Scientist: The target is a circadian clock KaiB family protein from Alphaproteobacteria: MDLVETPSSGAVLRLRLYVARSTPNSVRAEHNLSLILDGLDLGTTPPELEIIDVFSQPRRAITDGIIVTPTLICQAADKRLFLMGDLTDHAQVRRVLMDLMTA

The starting nanobody, numbered sequentially like the target, is: QVQLQESGGGLVQAGGSLRLTCALSERSFSILALGWFRQPPGKEREFVASLRVSTDSTHYTDSVKGRFTISRDNAENTLYLQMNSLKTEDTAVYYCAAVVSSRGYVDGGQLYWGQGTQVTVSS

Computed backbone of the complex, before any changes:
């Protein structure tokens, strides 16, 4: 517990976006995720975000059970959700992320 | 509770064919994506093939392209892997995996794994 601060809003949102580098759907997913997070009100605790290229880190994709790309793995506390596709519907994705953190 | 069950594994001679089946035991949910993985003896699990249900797009690892075909039936709750021209290096435990919708997001769901079926290819 060397760097932990108590989050002001509760559980920390952890995001892993698995991509196939340079493909159009993955490029759109990265862009959309950036915009989604900019519009998401998490209080003062930012989400933990990693972007993983399945070609450079294939073992991580296998361990996390990535079947298709792009896929966003969303985790808050003990809840985990896989969102597939390019994340075009920002409002729907934001609602899903907020629900994950509260339910 | 959603469960995936593989079947169709067994012993087959090199050059032969085998078809694996993966069925969901619970049919109250929509399948969004399906995949096959395998774990060769003494090695880590590796990707074999995937199918995205909404687009019917498929992807294969290079070592199986042209020999293996992933497909699903009209019911959308059964996944197949047709394996032709089998080689001894195809020997592995084969696992199916699925992302299954559990709530109102169209392309969102939970990941489930099967328990595996053994495929042994003898020369």

Colleague: All structures and changes in binding here come from computation, and none has been confirmed by measurement.

Scientist: What happens with V106→Y/L111→K in the binder's CDR3?

Colleague: V106 only grazes the target's Q92, while L111 rests against its G65, I67 and F82. The pair is predicted to weaken binding greatly, and no reliable pose emerges. Lysine may put a charge in a greasy patch, but the two effects can't be separated.

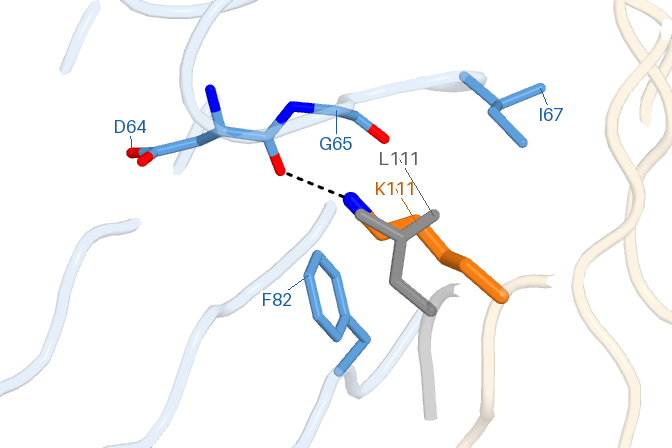
L111→K beside target D64, G65, I67 and F82, with the old side chain gray, the new one orange and target residues blue. Each close-up shows one of several predicted models, with close polar atoms joined by dashes; the text follows the consensus of the predictions, so the two can differ.

Scientist: And L111→Y on its own?

Colleague: This replaces the same leucine against target G65, I67 and F82. It is strongly disfavored by the calculation, with no dependable pose. Tyrosine is largely hydrophobic too, so I suspect its rigid ring or its hydroxyl fits poorly there.

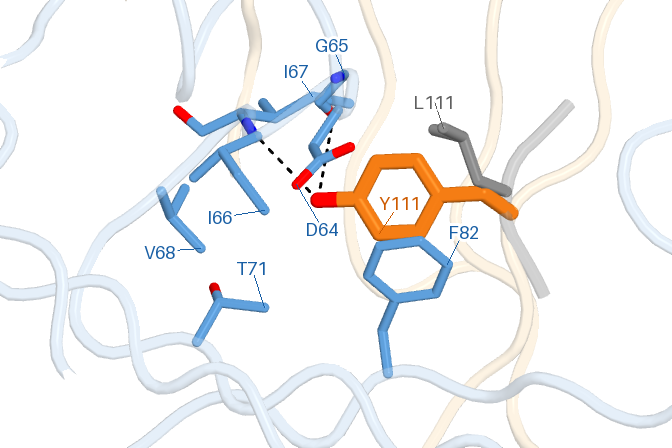
L111→Y with target G65, I67, F82 and their neighbors.

Scientist: What about G104→A, also in CDR3?

Colleague: The glycine just brushes target Q92. Affinity is expected to stay about the same, so the starting design remains the current lead. Alanine makes no steady target contact, and the binder's Q110 loses its hydrogen bond to the backbone of target R80. That bond apparently matters little.

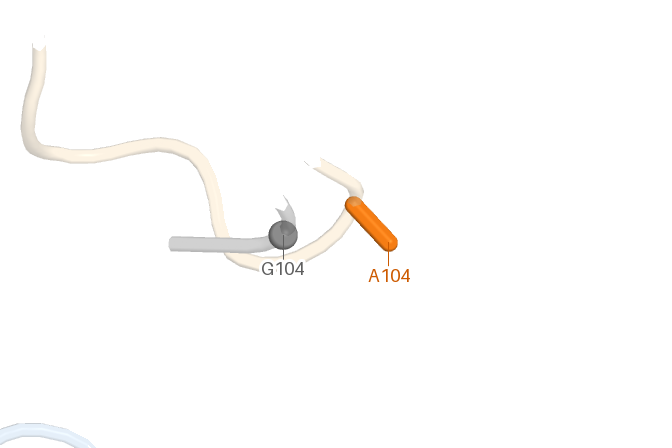
G104→A, with no target residue close enough to be drawn.

Scientist: How does the same replacement fare further along the loop, G109→A?

Colleague: This glycine forms a backbone-to-backbone hydrogen bond with F82, on a target strand. Alanine is computed to be highly unfavorable, and the binder can't be placed with confidence. Close backbone pairing may leave no room for even a methyl group, or may require angles that only glycine adopts easily.

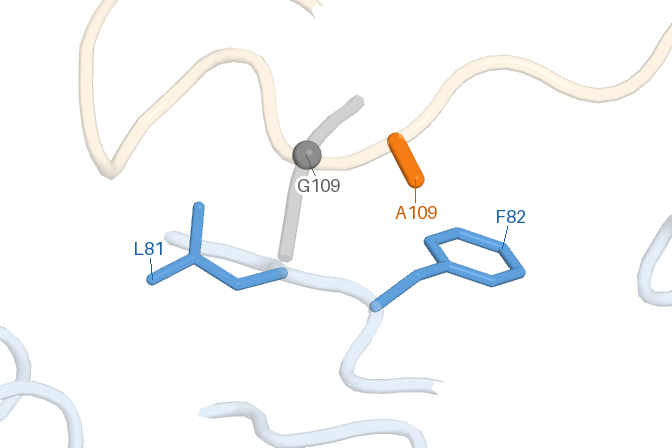
G109→A next to target L81 and F82.

Scientist: What does L32→F/D107→N do?

Colleague: L32 in CDR1 leans on target M84, and the backbone of D107 in CDR3 hydrogen-bonds to the backbone of that same methionine. The variant is predicted to strengthen binding and becomes the current lead.

F32 still lies against M84. N107 keeps the backbone pairing, adds another hydrogen bond to the M84 backbone and packs against that residue. Elsewhere, the binder's R52 gains a hydrogen bond to the backbone of target T69, while Q110 loses its bond to target R80. Aromatic rings pack well with methionine, and asparagine can donate a hydrogen bond where aspartate cannot, so either replacement could be responsible.

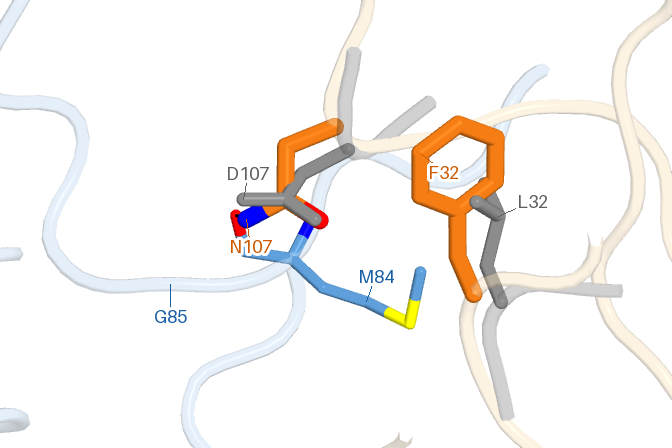
L32→F/D107→N around target M84 and G85.

Scientist: From there, what about F32→Y/G109→I?

Colleague: F32 contacts target M84, and G109 pairs with the backbone of target F82. This is expected to reduce affinity sharply, and it yields no trustworthy pose. Since alanine alone is poorly tolerated at 109, the larger isoleucine could well be enough to explain it. The tyrosine's share is unknown.

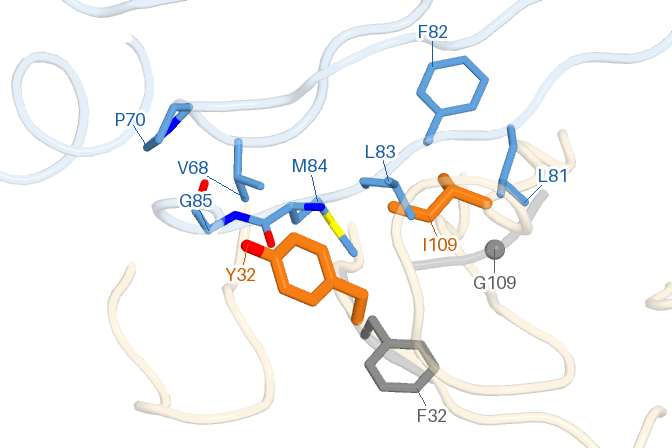
F32→Y/G109→I overlaid on the earlier design's pose, near target V68, P70, F82 and M84.

Scientist: What is predicted for R52→I in CDR2?

Colleague: The arginine lies against V68 and hydrogen-bonds to the backbone of T69, both in a target loop. The calculation heavily disfavors isoleucine and settles on no convincing pose. A short, branched side chain could offer valine a hydrophobic partner, but it probably lacks the reach, and it has no polar tip to donate a hydrogen bond.

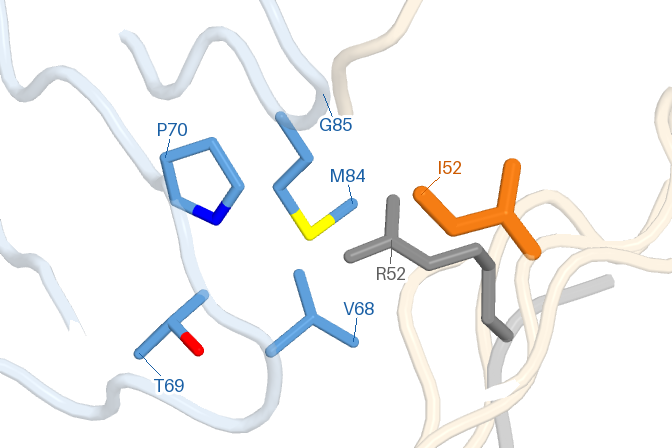
R52→I with target V68, T69, P70 and M84.

Scientist: And F32→Y/L111→I?

Colleague: In the current lead, F32 meets target M84, and L111 meets target G65 and F82. Binding is predicted to weaken greatly, with no reliable pose. Both changes look conservative, but one adds a hydroxyl at a hydrophobic contact and the other moves a branch closer to the backbone. Either could be at fault.

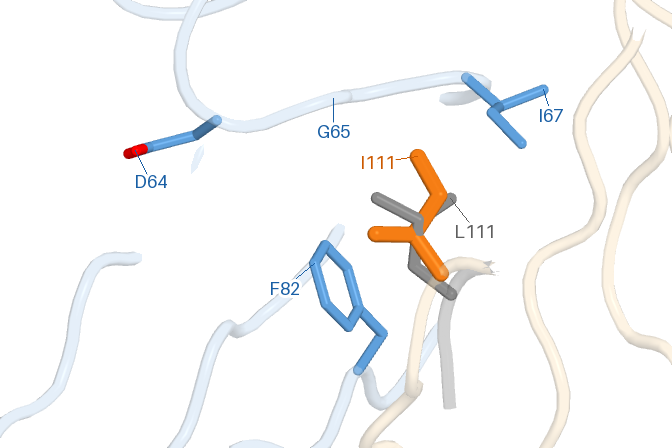
L111→I overlaid on the earlier design's pose, beside target D64, G65, I67 and F82.

Scientist: What about A98→M, near the base of CDR3?

Colleague: The alanine has only slight contact with target I67. Methionine is computed to be very unfavorable, and the complex has no well-defined pose. The contacts don't explain so large an effect, though a long side chain might disturb the nanobody's own packing beneath the loop.

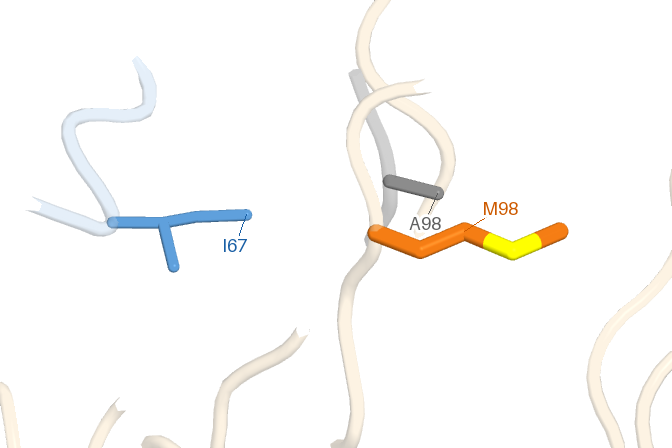
A98→M near target I67.

Scientist: How does Q110→Y fare?

Colleague: By now this CDR3 glutamine only skims R80 and L81 on the target strand. Tyrosine is expected to enhance affinity, so it joins F32 and N107 in the current lead. It packs against both target residues. A broad ring can cover leucine and the long aliphatic part of arginine, which probably turns a glancing contact into a useful one.

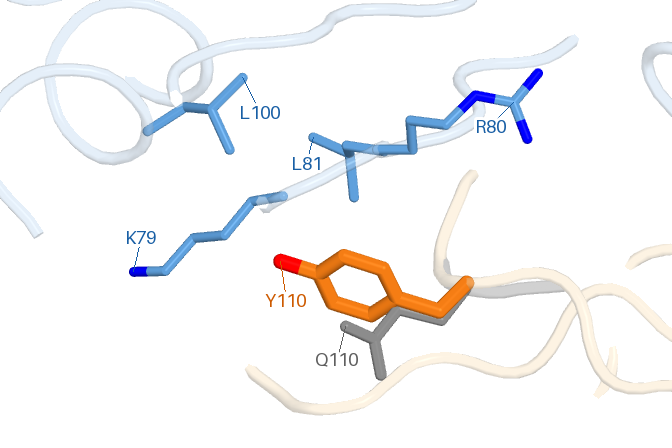
Q110→Y with target K79, R80, L81 and L100.

Scientist: What happens with G108→V?

Colleague: This CDR3 glycine lightly touches target F82, L83 and M84. The calculation is roughly neutral on valine, and it isn't carried forward.

V108 does pack against target L81, L83 and V96. The binder's Y105 shifts away from target L81, contacting Q92 and hydrogen-bonding to D99. Its V106 trades packing on target Q92 for a backbone hydrogen bond, and its N107 loses the extra bond to target M84. The gains and losses seem to cancel, so filling a hydrophobic space isn't automatically an improvement.

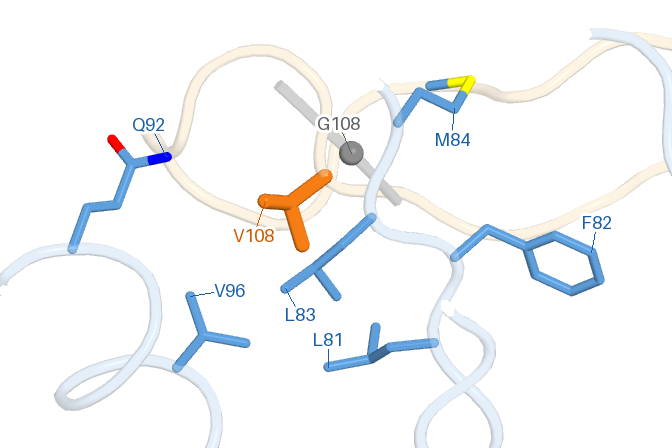
G108→V among target L81, F82, L83, M84, Q92 and V96.

Scientist: And A33→W/N107→Q?

Colleague: A33 in CDR1 sits against target I67, V68 and M84, while N107 packs on that methionine and hydrogen-bonds to its backbone. A large drop in affinity is expected, and no credible pose is found. Tryptophan may crowd a snug site, and glutamine's extra carbon may misplace the amide, but neither effect is isolated.

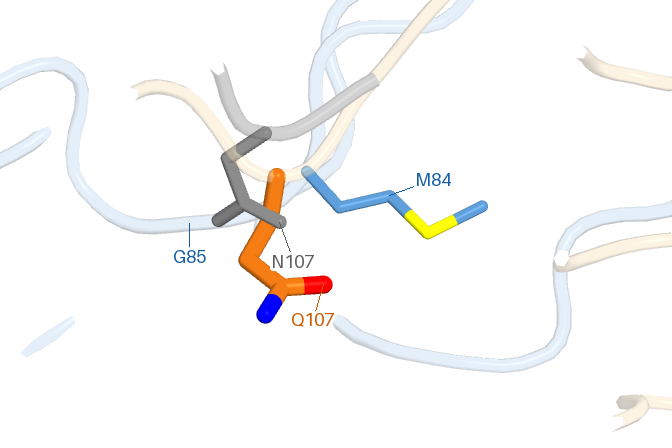
N107→Q beside target M84 and G85.

Scientist: What does V106→P do?

Colleague: The valine rests on Q92, in a target helix. Binding is predicted to be essentially unchanged, and the current lead keeps valine. Proline maintains that contact, although the binder's N107 stops packing against target M84. The loop seems able to accept proline's restricted backbone here without profiting from it.

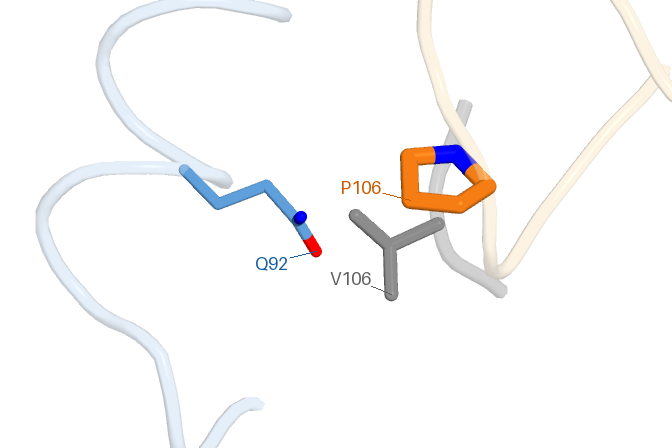
V106→P next to target Q92.

Scientist: What about G35→L, at the end of CDR1?

Colleague: The glycine makes only marginal contact with target I67. Leucine is strongly disfavored by the calculation, leaving no dependable pose. Pairing leucine with isoleucine sounds attractive, but the absence of a side chain may be what leaves room for the target loop or the binder's own CDR3.

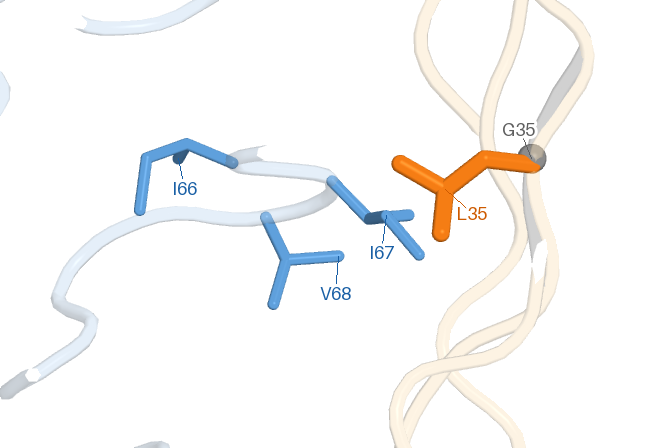
G35→L overlaid on the earlier design's pose, near target I66, I67 and V68.

Scientist: And V99→Y in the binder's CDR3?

Colleague: That valine contacts target F82 and M84. Tyrosine is computed to be favorable, and this variant becomes the current lead. Y99 packs against target I67, T71 and F82, and hydrogen-bonds to the backbone of target G65 and I67. The likely advantage is that the ring fills space between loop and strands while the hydroxyl finds polar partners.

Elsewhere, the binder's Y105 gains a hydrogen bond to target D99, and V106 swaps its packing on target Q92 for a backbone hydrogen bond. A33 loses contact with target I67, and N107 gives up its extra bond to target M84. Much of that rearrangement also accompanies the neutral G108→V, which points to the tyrosine's own contacts as the source of the gain.

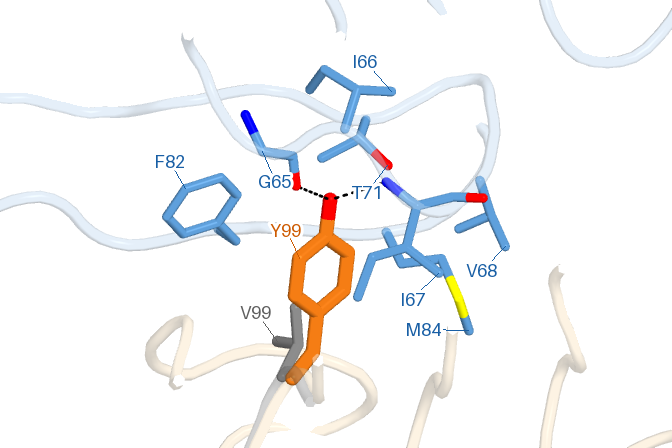
V99→Y with target G65, I67, T71, F82 and M84.

Scientist: How does G35→F/Y110→D fare?

Colleague: G35 grazes target I67, and Y110 covers target R80 and L81. The pair is predicted to weaken binding severely, with no reliable pose. Aspartate might in principle pair with the arginine, but it gives up the ring's packing. Phenylalanine also adds bulk where leucine is already disfavored, so the loss can't be assigned to the aspartate.

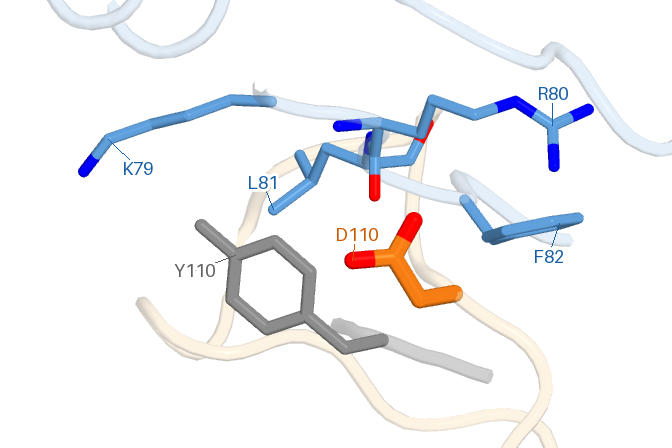
Y110→D overlaid on the earlier design's pose, beside target K79, R80, L81 and F82.

Scientist: What about R103→H?

Colleague: This CDR3 arginine has no consistent contact with the target. Histidine is expected to reduce affinity greatly, and no convincing pose appears. The contacts offer no explanation, though the arginine might help hold the loop in shape.

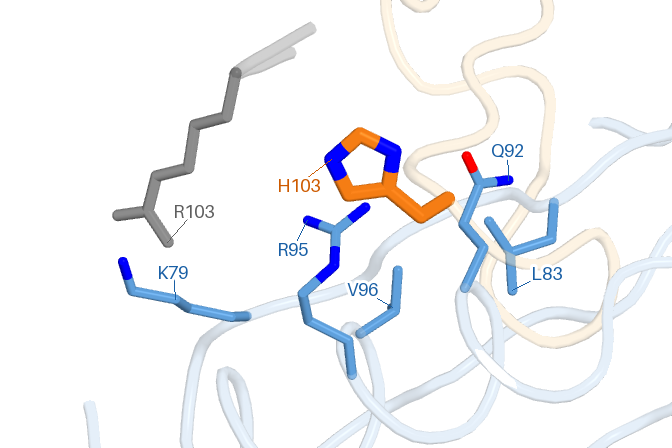
R103→H overlaid on the earlier design's pose, with target K79, L83, Q92, R95 and V96.

Scientist: And F32→V/N107→Y?

Colleague: Both old residues pack against target M84, and N107 also pairs with its backbone. The combination is computed to be highly unfavorable, again without a trustworthy pose. Valine may fall short of the methionine, or tyrosine may be too bulky for the backbone pairing to survive.

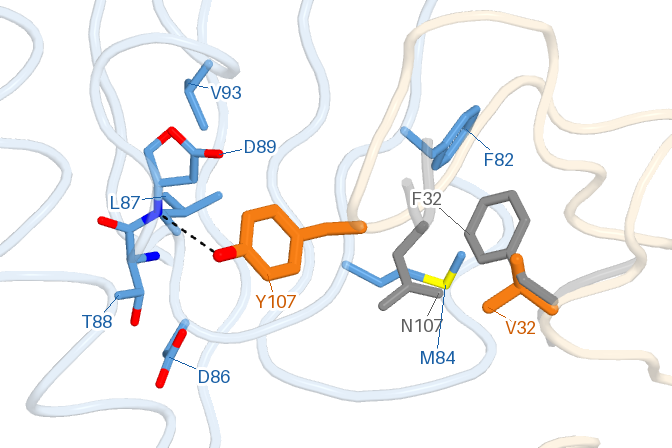
F32→V/N107→Y near target F82, M84, D86 and L87.

Scientist: Which design comes out best overall?

Colleague: The one carrying L32→F/V99→Y/D107→N/Q110→Y. It is predicted to bind much more strongly than the starting design, and its modelled interface is confident.

Its sequence is: QVQLQESGGGLVQAGGSLRLTCALSERSFSIFALGWFRQPPGKEREFVASLRVSTDSTHYTDSVKGRFTISRDNAENTLYLQMNSLKTEDTAVYYCAAYVSSRGYVNGGYLYWGQGTQVTVSS

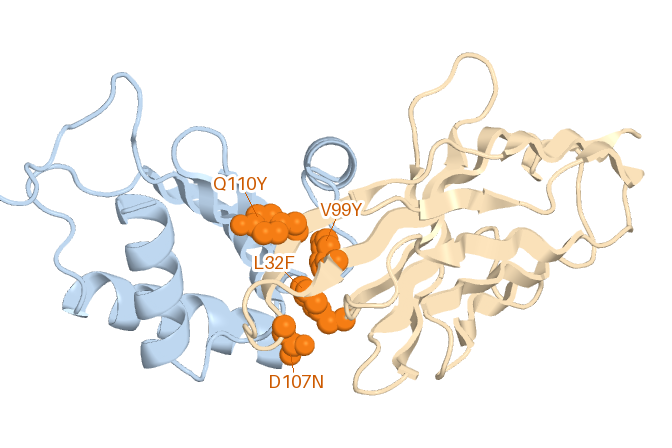
The final complex, with the target pale blue, the binder pale orange and the side chains that differ from the start as orange spheres.

Scientist: So what does this target want from a binder?

Colleague: The predictions favor hydrophobic packing combined with hydrogen bonds to the target's backbone, mainly along its G65 to T69 loop and its R80 to M84 strand. On the binder, N107 and G109 pair with that strand, Y110 covers target R80 and L81, and L111 fits against G65 and F82. The binder's Y99 bridges loop and strand using both its ring and its hydroxyl. F32 supplies a hydrophobic face for target M84, though its benefit is seen only together with N107.

The binder's S50 and R52 hydrogen-bond to the target loop's backbone, and its A33, F37 and A97 pack against I67 or V68. On the target's helices, binder E44 forms a salt bridge with R59, F37 and R45 contact I62, and Y105 reaches R95, V96 and D99. Most of these positions are never varied, so their importance is inferred from contacts.

The calculations argue against adding a side chain at binder position 109, adding bulk at 35 or 98, and trading L111 for tyrosine, R52 for isoleucine or R103 for histidine. They tolerate alanine at 104, proline at 106 and valine at 108 without rewarding them. Extra size is favored most clearly at 99 and 110, where a tyrosine finds target surface to cover and the backbone pairing stays intact.